# Fitting an antibody to a ParB family partition protein

How does an antibody grip a surface where charged, polar and greasy groups sit side by side? This site, on a ParB/RepB/Spo0J family partition protein from Gammaproteobacteria, combines helices bearing arginines, tyrosines and aliphatic side chains with a polar loop of serine, histidine and asparagine. Covering it means displacing water while still satisfying the groups that need hydrogen bonds.

Target sequence: MSEEEIAAAFFVSVQVVKQRLRLASVSPALLDIYADDGMSLDQLMAFAVNPDHERQQQVWQAVQRSHNKEPYYIRRLLTE

Starting antibody variable domains: VH: EVQLVESGGGLVQPGGSLRLSCAASGFTVSKSIMSWVRQAPGKGLEWVATITPNDGNTYYLDSVKGRFTISRDSSKNTLYLQMNSLRAEDTAVYYCAPDPHIPNAYWGQGTLVTVSS VL: DIQMTQSPSSLSASVGDRVTITCKASQNIYISVAWYQQKPGKAPKTLIYLANSLQTGVPSRFSGSGSGTDFTLTISSLQPEDFATYFCLQNLISPATFGQGTKVEIK

Predicted starting complex, target first:
């Protein structure tokens, strides 16, 4: 089923469908942190660039000790 | 064009205080990771303090913690370093250093702080 | 704290030479390394950030590589204006730490 077909079936935009599908690649532990306001949506979406949940969690722990917590930095740590 | 201009250095006795300023243009200080880095005469570079964008969290070199305070004023687009209880080992040129990720962001030319009796 | 060990401490090279400078981190810092150039009497200038990203306005003869603990700055063809001291910085974990510097002298 294409992204357009899913969007039509659920009466939402293609952009909402794309965002939700990317979030499926994010570790449940990080989704819980986001749900508790522990990070911004832009930070959360940065983790989606690499579906390796162990790597995602390691990078989050490193970023917590870091001066830099920006989405661009998270992406680069995950995609080097 | 990005520019950083430090000021406020000078000669001060041990135990004294100085406030360094770093006036920025070409980017927004409050949206950037900003640091103070110092260099003692003839020595290498030493990180001193950082302030982060948005949340404004601050981080300090252990030897200056409790004596130095990094801050910013968004209305003046200026970074500050308040230095109290100064010691001889604080003698250095102090640079305002932007996050290396910022395009065309050059360090300022520095301001000399000399702590001597 | 993370220690950055730079080598060599100094080197002499001729115009046109390929120059390599290394930094070794005492623990994994991913790609959180920046490289700076400092000419005598001047402020440092950013060359490389995130291990291998060339800063705007920096000549393409400069490049960075490495990840984890071992990092390299390379000057592919040394020019007279490259006489300077070079520093690496780790900026993953507080306190941020510099290498001790590498002085590059033109023969």
């Amino acid at each position: 089923m294409s992204e357009e077909e899913i969007a039509a079936a659920f009466f939402v935009s293609v952009q909402v469908v794309k965002q939700r599908l990317r979030l499926a690649s994010v570790s449940p532990a990080l989704l819980d942190i986001y749900a508790d306001d522990g990070m911004s949506l832009d930070q959360l979406m940065a983790f989606a660039v690499n579906p390796d949940h162990e790597r995602q969690q390691q990078v989050w722990q490193a970023v917590q000790r870091s001066h830099n917590k920006e989405p661009y930095y998270i992406r680069r740590l995950l995609t080097e | 064009e990005v520019q950083l201009v430090e000021s406020g250095g000078g000669l001060v006795q041990p135990g004294g205080s100085l406030r360094l300023s770093c006036a920025a243009s070409g980017f927004t200080v409050s949206k950037s990771i900003m640091s103070w880095v110092r260099q003692a005469p003839g020595k290498g570079l030493e990180w001193v303090a950082t302030i982060t964008p948005n949340d404004g969290n601050t981080y300090y070199l252990d030897s200056v913690k409790g004596r130095f305070t990094i801050s910013r004023d968004s209305s003046k687009n200026t970074l500050y370093l308040q230095m109290n209880s100064l010691r001889a080992e604080d003698t250095a040129v102090y640079y305002c250093a932007p996050d290396p990720h910022i395009p065309n962001a050059y360090w300022g030319q520095g301001t000399l702080v000399t702590v001597s009796s | 704290d993370i220690q950055m060990t730079q080598s060599p401490s100094s080197l002499s090279a001729s115009v046109g030479d390929r120059v390599t400078i290394t930094c070794k981190a005492s623990q994994n810092i991913y790609i959180s390394v920046a490289w700076y150039q400092q000419k005598p009497g001047k402020a440092p200038k950013t060359l490389i950030y995130l291990a291998n990203s060339l800063q705007t306005g920096v000549p393409s003869r400069f490049s960075g590589s490495g990840s984890g603990t071992d990092f390299t700055l390379t000057i592919s063809s040394l020019q007279p204006e490259d006489f300077a001291t070079y520093f690496c910085l780790q900026n993953l974990i507080s306190p941020a730490t510099f290498g001790q510097g590498t002085k590059v002298e033109i023969k």

Every structure and binding outcome here is a computer prediction, not a measurement. Residues are numbered sequentially along each chain, without an antibody numbering scheme.

At the start, the heavy chain meets the target's H67, N68 and Y72, while the light chain covers R65 through H67, Y73, R76, L77 and E80. Each variant is built on, and compared with, the baseline: the best design so far.

## 1. Light-chain position 32

How does S to K at light-chain position 32 rate as a change to binding? Very harmful, the prediction says. The serine packs against the target's Y73 and hydrogen-bonds to it. With lysine, no reliable bound arrangement emerges, perhaps because a long, charged side chain cannot fit the same space.

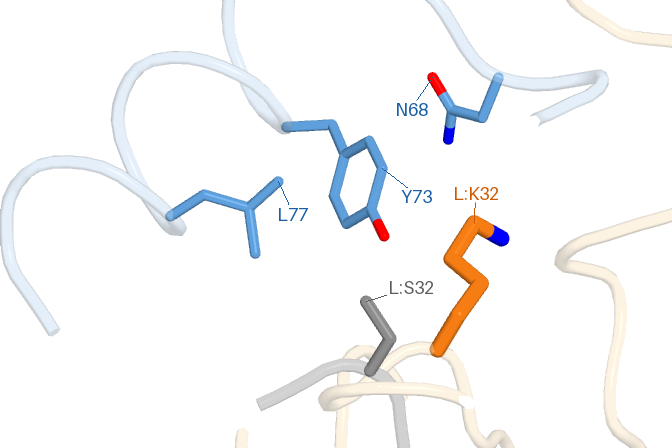
S to K at light-chain position 32, with the old side chain gray, the new one orange, and target N68, Y73 and L77 blue. Each close-up shows one of several predicted models, with close polar atoms joined by dashes; the text follows the consensus of the predictions, so the two can differ.

## 2. Heavy-chain position 104

If we introduce N to G at heavy-chain position 104, should binding improve? No, expect no meaningful difference. Neither residue keeps up contact with the target, and the baseline stays.

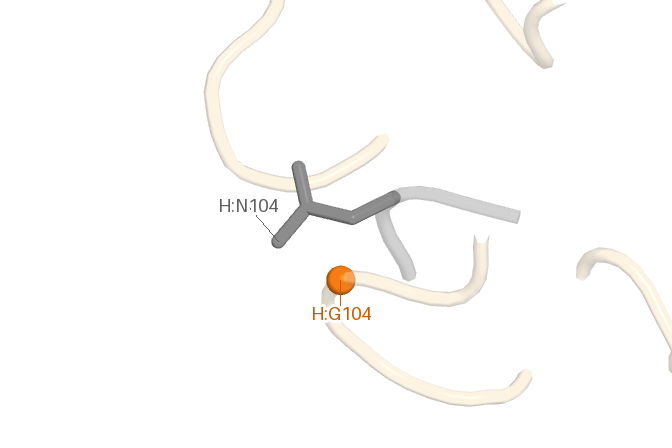
N to G at heavy-chain position 104, with no target residue near enough to draw.

## 3. Heavy-chain positions 50 and 99, light-chain position 93

Stronger, weaker or unchanged: where do T to S at heavy-chain position 50, D to K at heavy-chain position 99 and I to V at light-chain position 93 leave binding? Much weaker, by prediction. The original residues touch the target's H67, Y72 and R65, respectively, and the variant cannot be placed with confidence. Trimming two packing groups or reversing a charge could each be responsible.

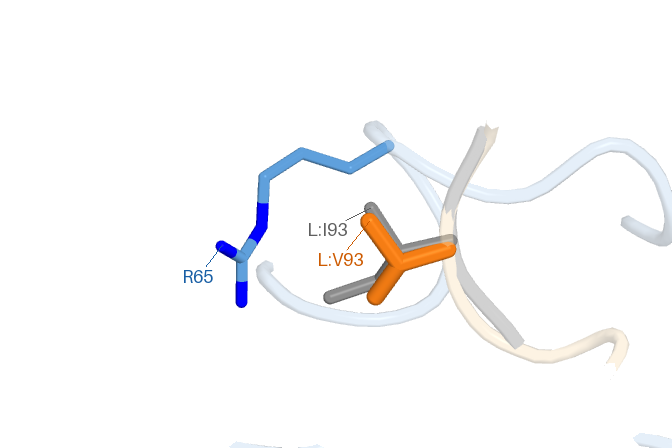
I to V at light-chain position 93 beside target R65, overlaid on the baseline's pose.

## 4. Light-chain position 94

Does the antibody bind better with S to G at light-chain position 94? No, it is predicted to bind worse. Serine rests against the target's H67 and hydrogen-bonds to it, whereas the glycine variant's placement is uncertain. Removing the side chain probably sacrifices contact and may loosen the loop.

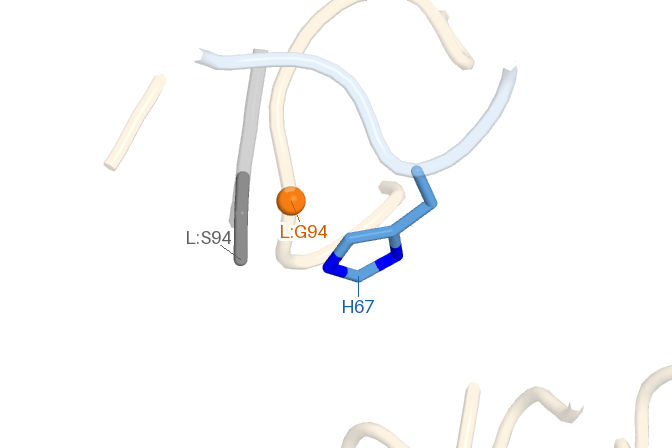
S to G at light-chain position 94, beside target H67.

## 5. Light-chain position 53

How should we rate S to R at light-chain position 53? Most likely harmful to predicted binding. Serine hydrogen-bonds to the target's R76, and arginine yields no dependable complex. Repulsion between two positive side chains is a plausible reason.

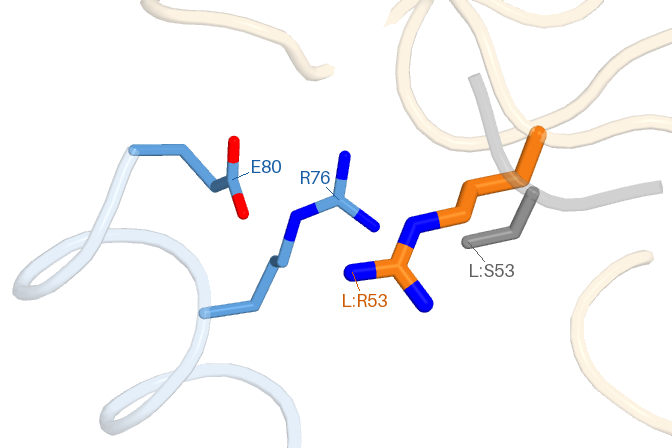
S to R at light-chain position 53, near target R76 and E80.

## 6. Heavy-chain position 102

Should we expect a gain from I to T at heavy-chain position 102? Yes, improvement is expected, and this becomes the baseline. Isoleucine has no stable contact, while the smaller, more polar threonine grazes the target's Y72.

The benefit may come from shifts elsewhere. Heavy-chain I33 now packs against target H67, heavy-chain H101 trades packing for a backbone hydrogen bond with target Y72, and light-chain S94 bonds backbone to backbone with target R65. Light-chain N52 loses its hydrogen bond to target R76.

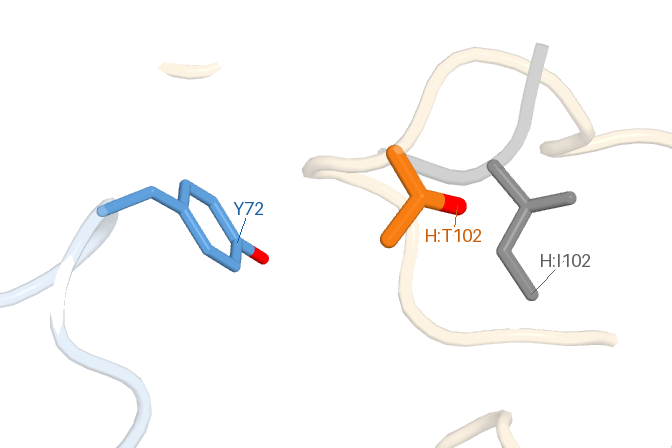
I to T at heavy-chain position 102, beside target Y72.

## 7. Light-chain positions 30 and 94

Do Y to T at light-chain position 30 and S to N at light-chain position 94 make a stronger, weaker or equal binder? A far weaker one, as modelled. The tyrosine spans the target's R55, V59 and L77, and the serine holds R65 and H67. No clear pose survives. Threonine probably cannot cover what the ring does, though either change could be at fault.

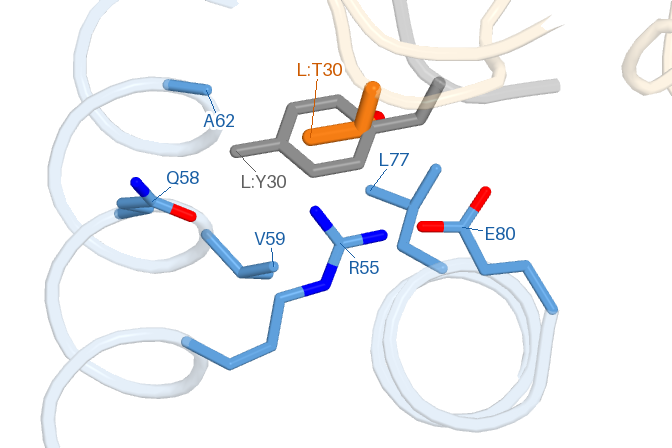
Y to T at light-chain position 30, among target residues including R55, V59 and L77.

## 8. Heavy-chain position 59

Is binding better with Y to E at heavy-chain position 59? No, it is computed to be far worse. Tyrosine lies against the target's H67, and glutamate leaves the docking unresolved. A carboxylate that prefers water is probably a poor substitute for a broad aromatic surface.

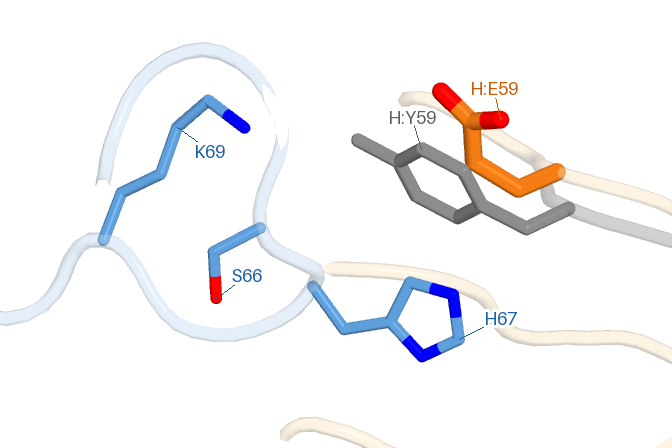
Y to E at heavy-chain position 59, near target S66, H67 and K69.

## 9. Light-chain position 52

How does N to T at light-chain position 52 rate? Most likely neutral for predicted binding. Both residues only brush the target's R76. Light-chain S32 stops packing against target Y73 at no evident cost, and the baseline keeps asparagine.

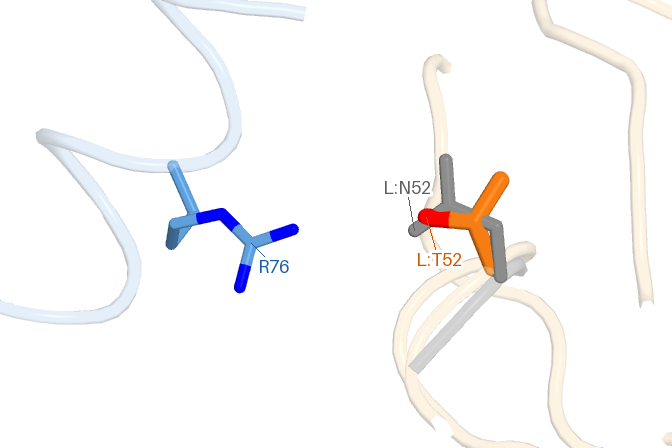
N to T at light-chain position 52, beside target R76.

## 10. Heavy-chain position 99, light-chain position 96

If we introduce D to Y at heavy-chain position 99 and A to P at light-chain position 96, should binding improve? Yes, a gain is expected, and both carry forward. The aspartate only skims the target's N68 and Y72, and the alanine hardly reaches H67. Both replacements pack against H67, with tyrosine adding a hydrogen bond.

In the heavy chain, T50 gains a hydrogen bond to target H67, H101 switches its hydrogen bonding from target Y72 to N68, and T102 settles against Y72. Light-chain S32 loses its packing with target Y73. Enclosing the histidine more fully may explain the gain, but neither change is tested alone.

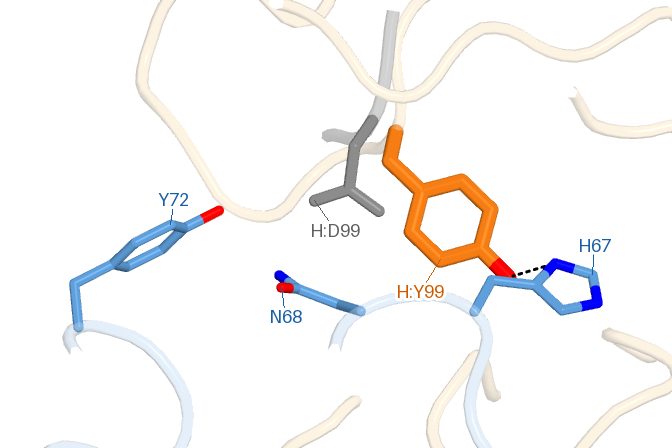
D to Y at heavy-chain position 99, near target H67, N68 and Y72.

## 11. Heavy-chain position 54

Which bin suits N to H at heavy-chain position 54: stronger, weaker or unchanged? Unchanged, by prediction. Either side chain makes only glancing contact with the target's E70, and the baseline stands.

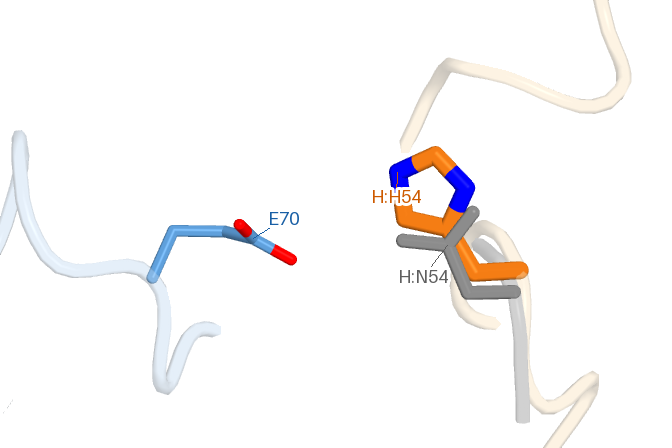
N to H at heavy-chain position 54, beside target E70.

## 12. Heavy-chain positions 54 and 104, light-chain position 94

Does the antibody bind better with N to H at heavy-chain position 54, N to G at heavy-chain position 104 and S to I at light-chain position 94? Yes, predicted binding is better, and all three join the baseline. Isoleucine gives up serine's hydrogen bond to the target's H67, keeps the backbone bond to R65, and packs across R65, S66 and H67.

Heavy-chain Y99 moves its packing and hydrogen bond from target H67 to N68. H67 also loses its bond to heavy-chain T50 but gains packing from heavy-chain T52. The two heavy-chain changes make no lasting contact and are individually neutral in earlier variants, so isoleucine's larger nonpolar surface is the likeliest explanation, though a joint effect remains possible.

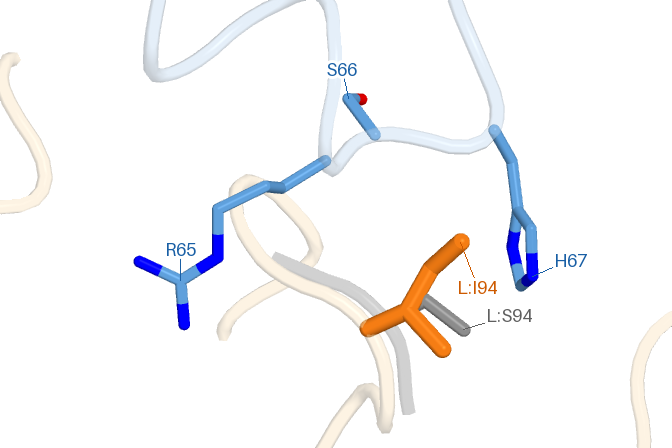
S to I at light-chain position 94, alongside target R65, S66 and H67.

## 13. Heavy-chain position 33, light-chain positions 30 and 92

How do we rate I to L at heavy-chain position 33, with Y to S at position 30 and L to I at position 92 of the light chain? Very harmful, as computed. In the baseline, I33 touches the target's H67 and N68, Y30 covers R55, V59 and L77, and L92 nestles against A62, Y73 and L77. The variant finds no convincing fit, which could reflect the lost ring, the altered branching or both.

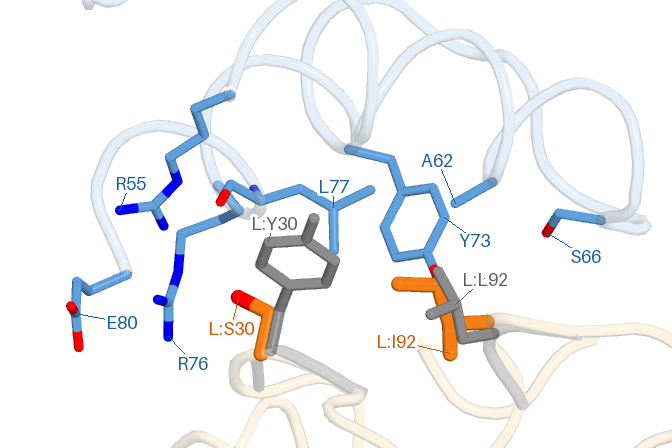
Light-chain L to I at position 92 and Y to S at position 30, overlaid on the baseline's pose near target residues including R55, A62, Y73 and L77.

## 14. Heavy-chain positions 59 and 99, light-chain position 31

Should binding improve with heavy-chain Y to L at position 59 and Y to N at position 99, plus light-chain I to W at position 31? No, expect a steep decline. The tyrosines contact the target's H67 and N68, and the isoleucine lies against R76 and E80. With no trustworthy pose, the contacts cannot distinguish the loss of two rings from possible crowding by tryptophan.

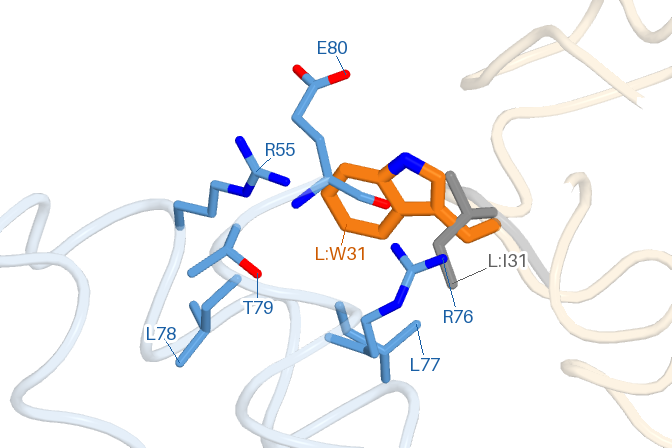
I to W at light-chain position 31, overlaid on the baseline's pose near target residues including R76, L77 and E80.

## 15. Light-chain positions 91, 92 and 96

Is binding stronger, weaker or unchanged with light-chain N to Y at position 91, L to E at position 92 and P to Y at position 96? Far weaker, the prediction says. N91 makes a backbone hydrogen bond to the target's Y73, L92 covers A62, Y73 and L77, and P96 meets H67. The new contacts cannot be reliably assigned, but burying a charge and adding two bulky rings are both plausible costs.

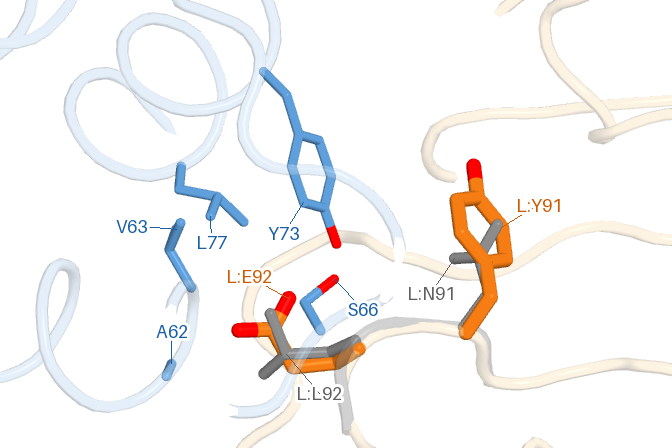
Light-chain L to E at position 92 and N to Y at position 91, near target A62, V63, S66, Y73 and L77.

## What this target wants

The best design is variant 12, predicted to bind far better than the start. It carries heavy-chain H54, Y99, T102 and G104, with light-chain I94 and P96.

Final sequence: VH: EVQLVESGGGLVQPGGSLRLSCAASGFTVSKSIMSWVRQAPGKGLEWVATITPHDGNTYYLDSVKGRFTISRDSSKNTLYLQMNSLRAEDTAVYYCAPYPHTPGAYWGQGTLVTVSS VL: DIQMTQSPSSLSASVGDRVTITCKASQNIYISVAWYQQKPGKAPKTLIYLANSLQTGVPSRFSGSGSGTDFTLTISSLQPEDFATYFCLQNLIIPPTFGQGTKVEIK

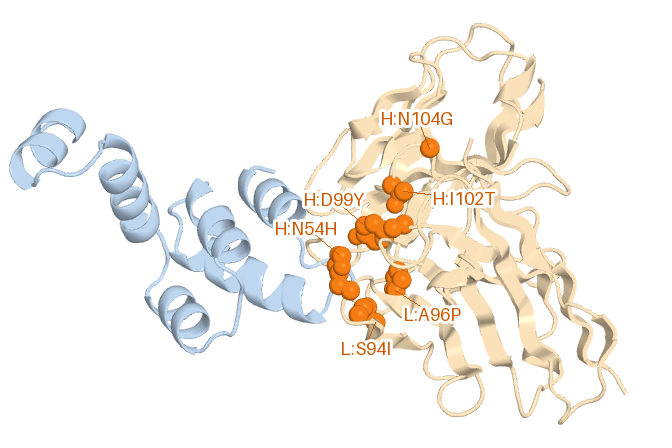
The final complex, with the target pale blue, the antibody pale orange, and side chains that differ from the start as orange spheres.

The predictions favor surrounding the target's H67 with rings and compact packing groups: heavy-chain I33, W47, T50, T52 and Y59, plus light-chain I94 and P96. Heavy-chain Y99 offers target N68 both a ring and a hydrogen bond, and threonine is preferred to isoleucine at heavy-chain position 102.

Along the target's helices, they favor an aromatic side chain at light-chain position 30 and aliphatic ones at 31, 92 and 93, although these are only tested in combinations. Small polar residues suit light-chain positions 32 and 53, while light-chain position 52 and heavy-chain positions 54 and 104 tolerate the changes tried.

They argue against long, positive side chains at light-chain positions 32 and 53, glutamate at heavy-chain position 59, and glycine at light-chain position 94.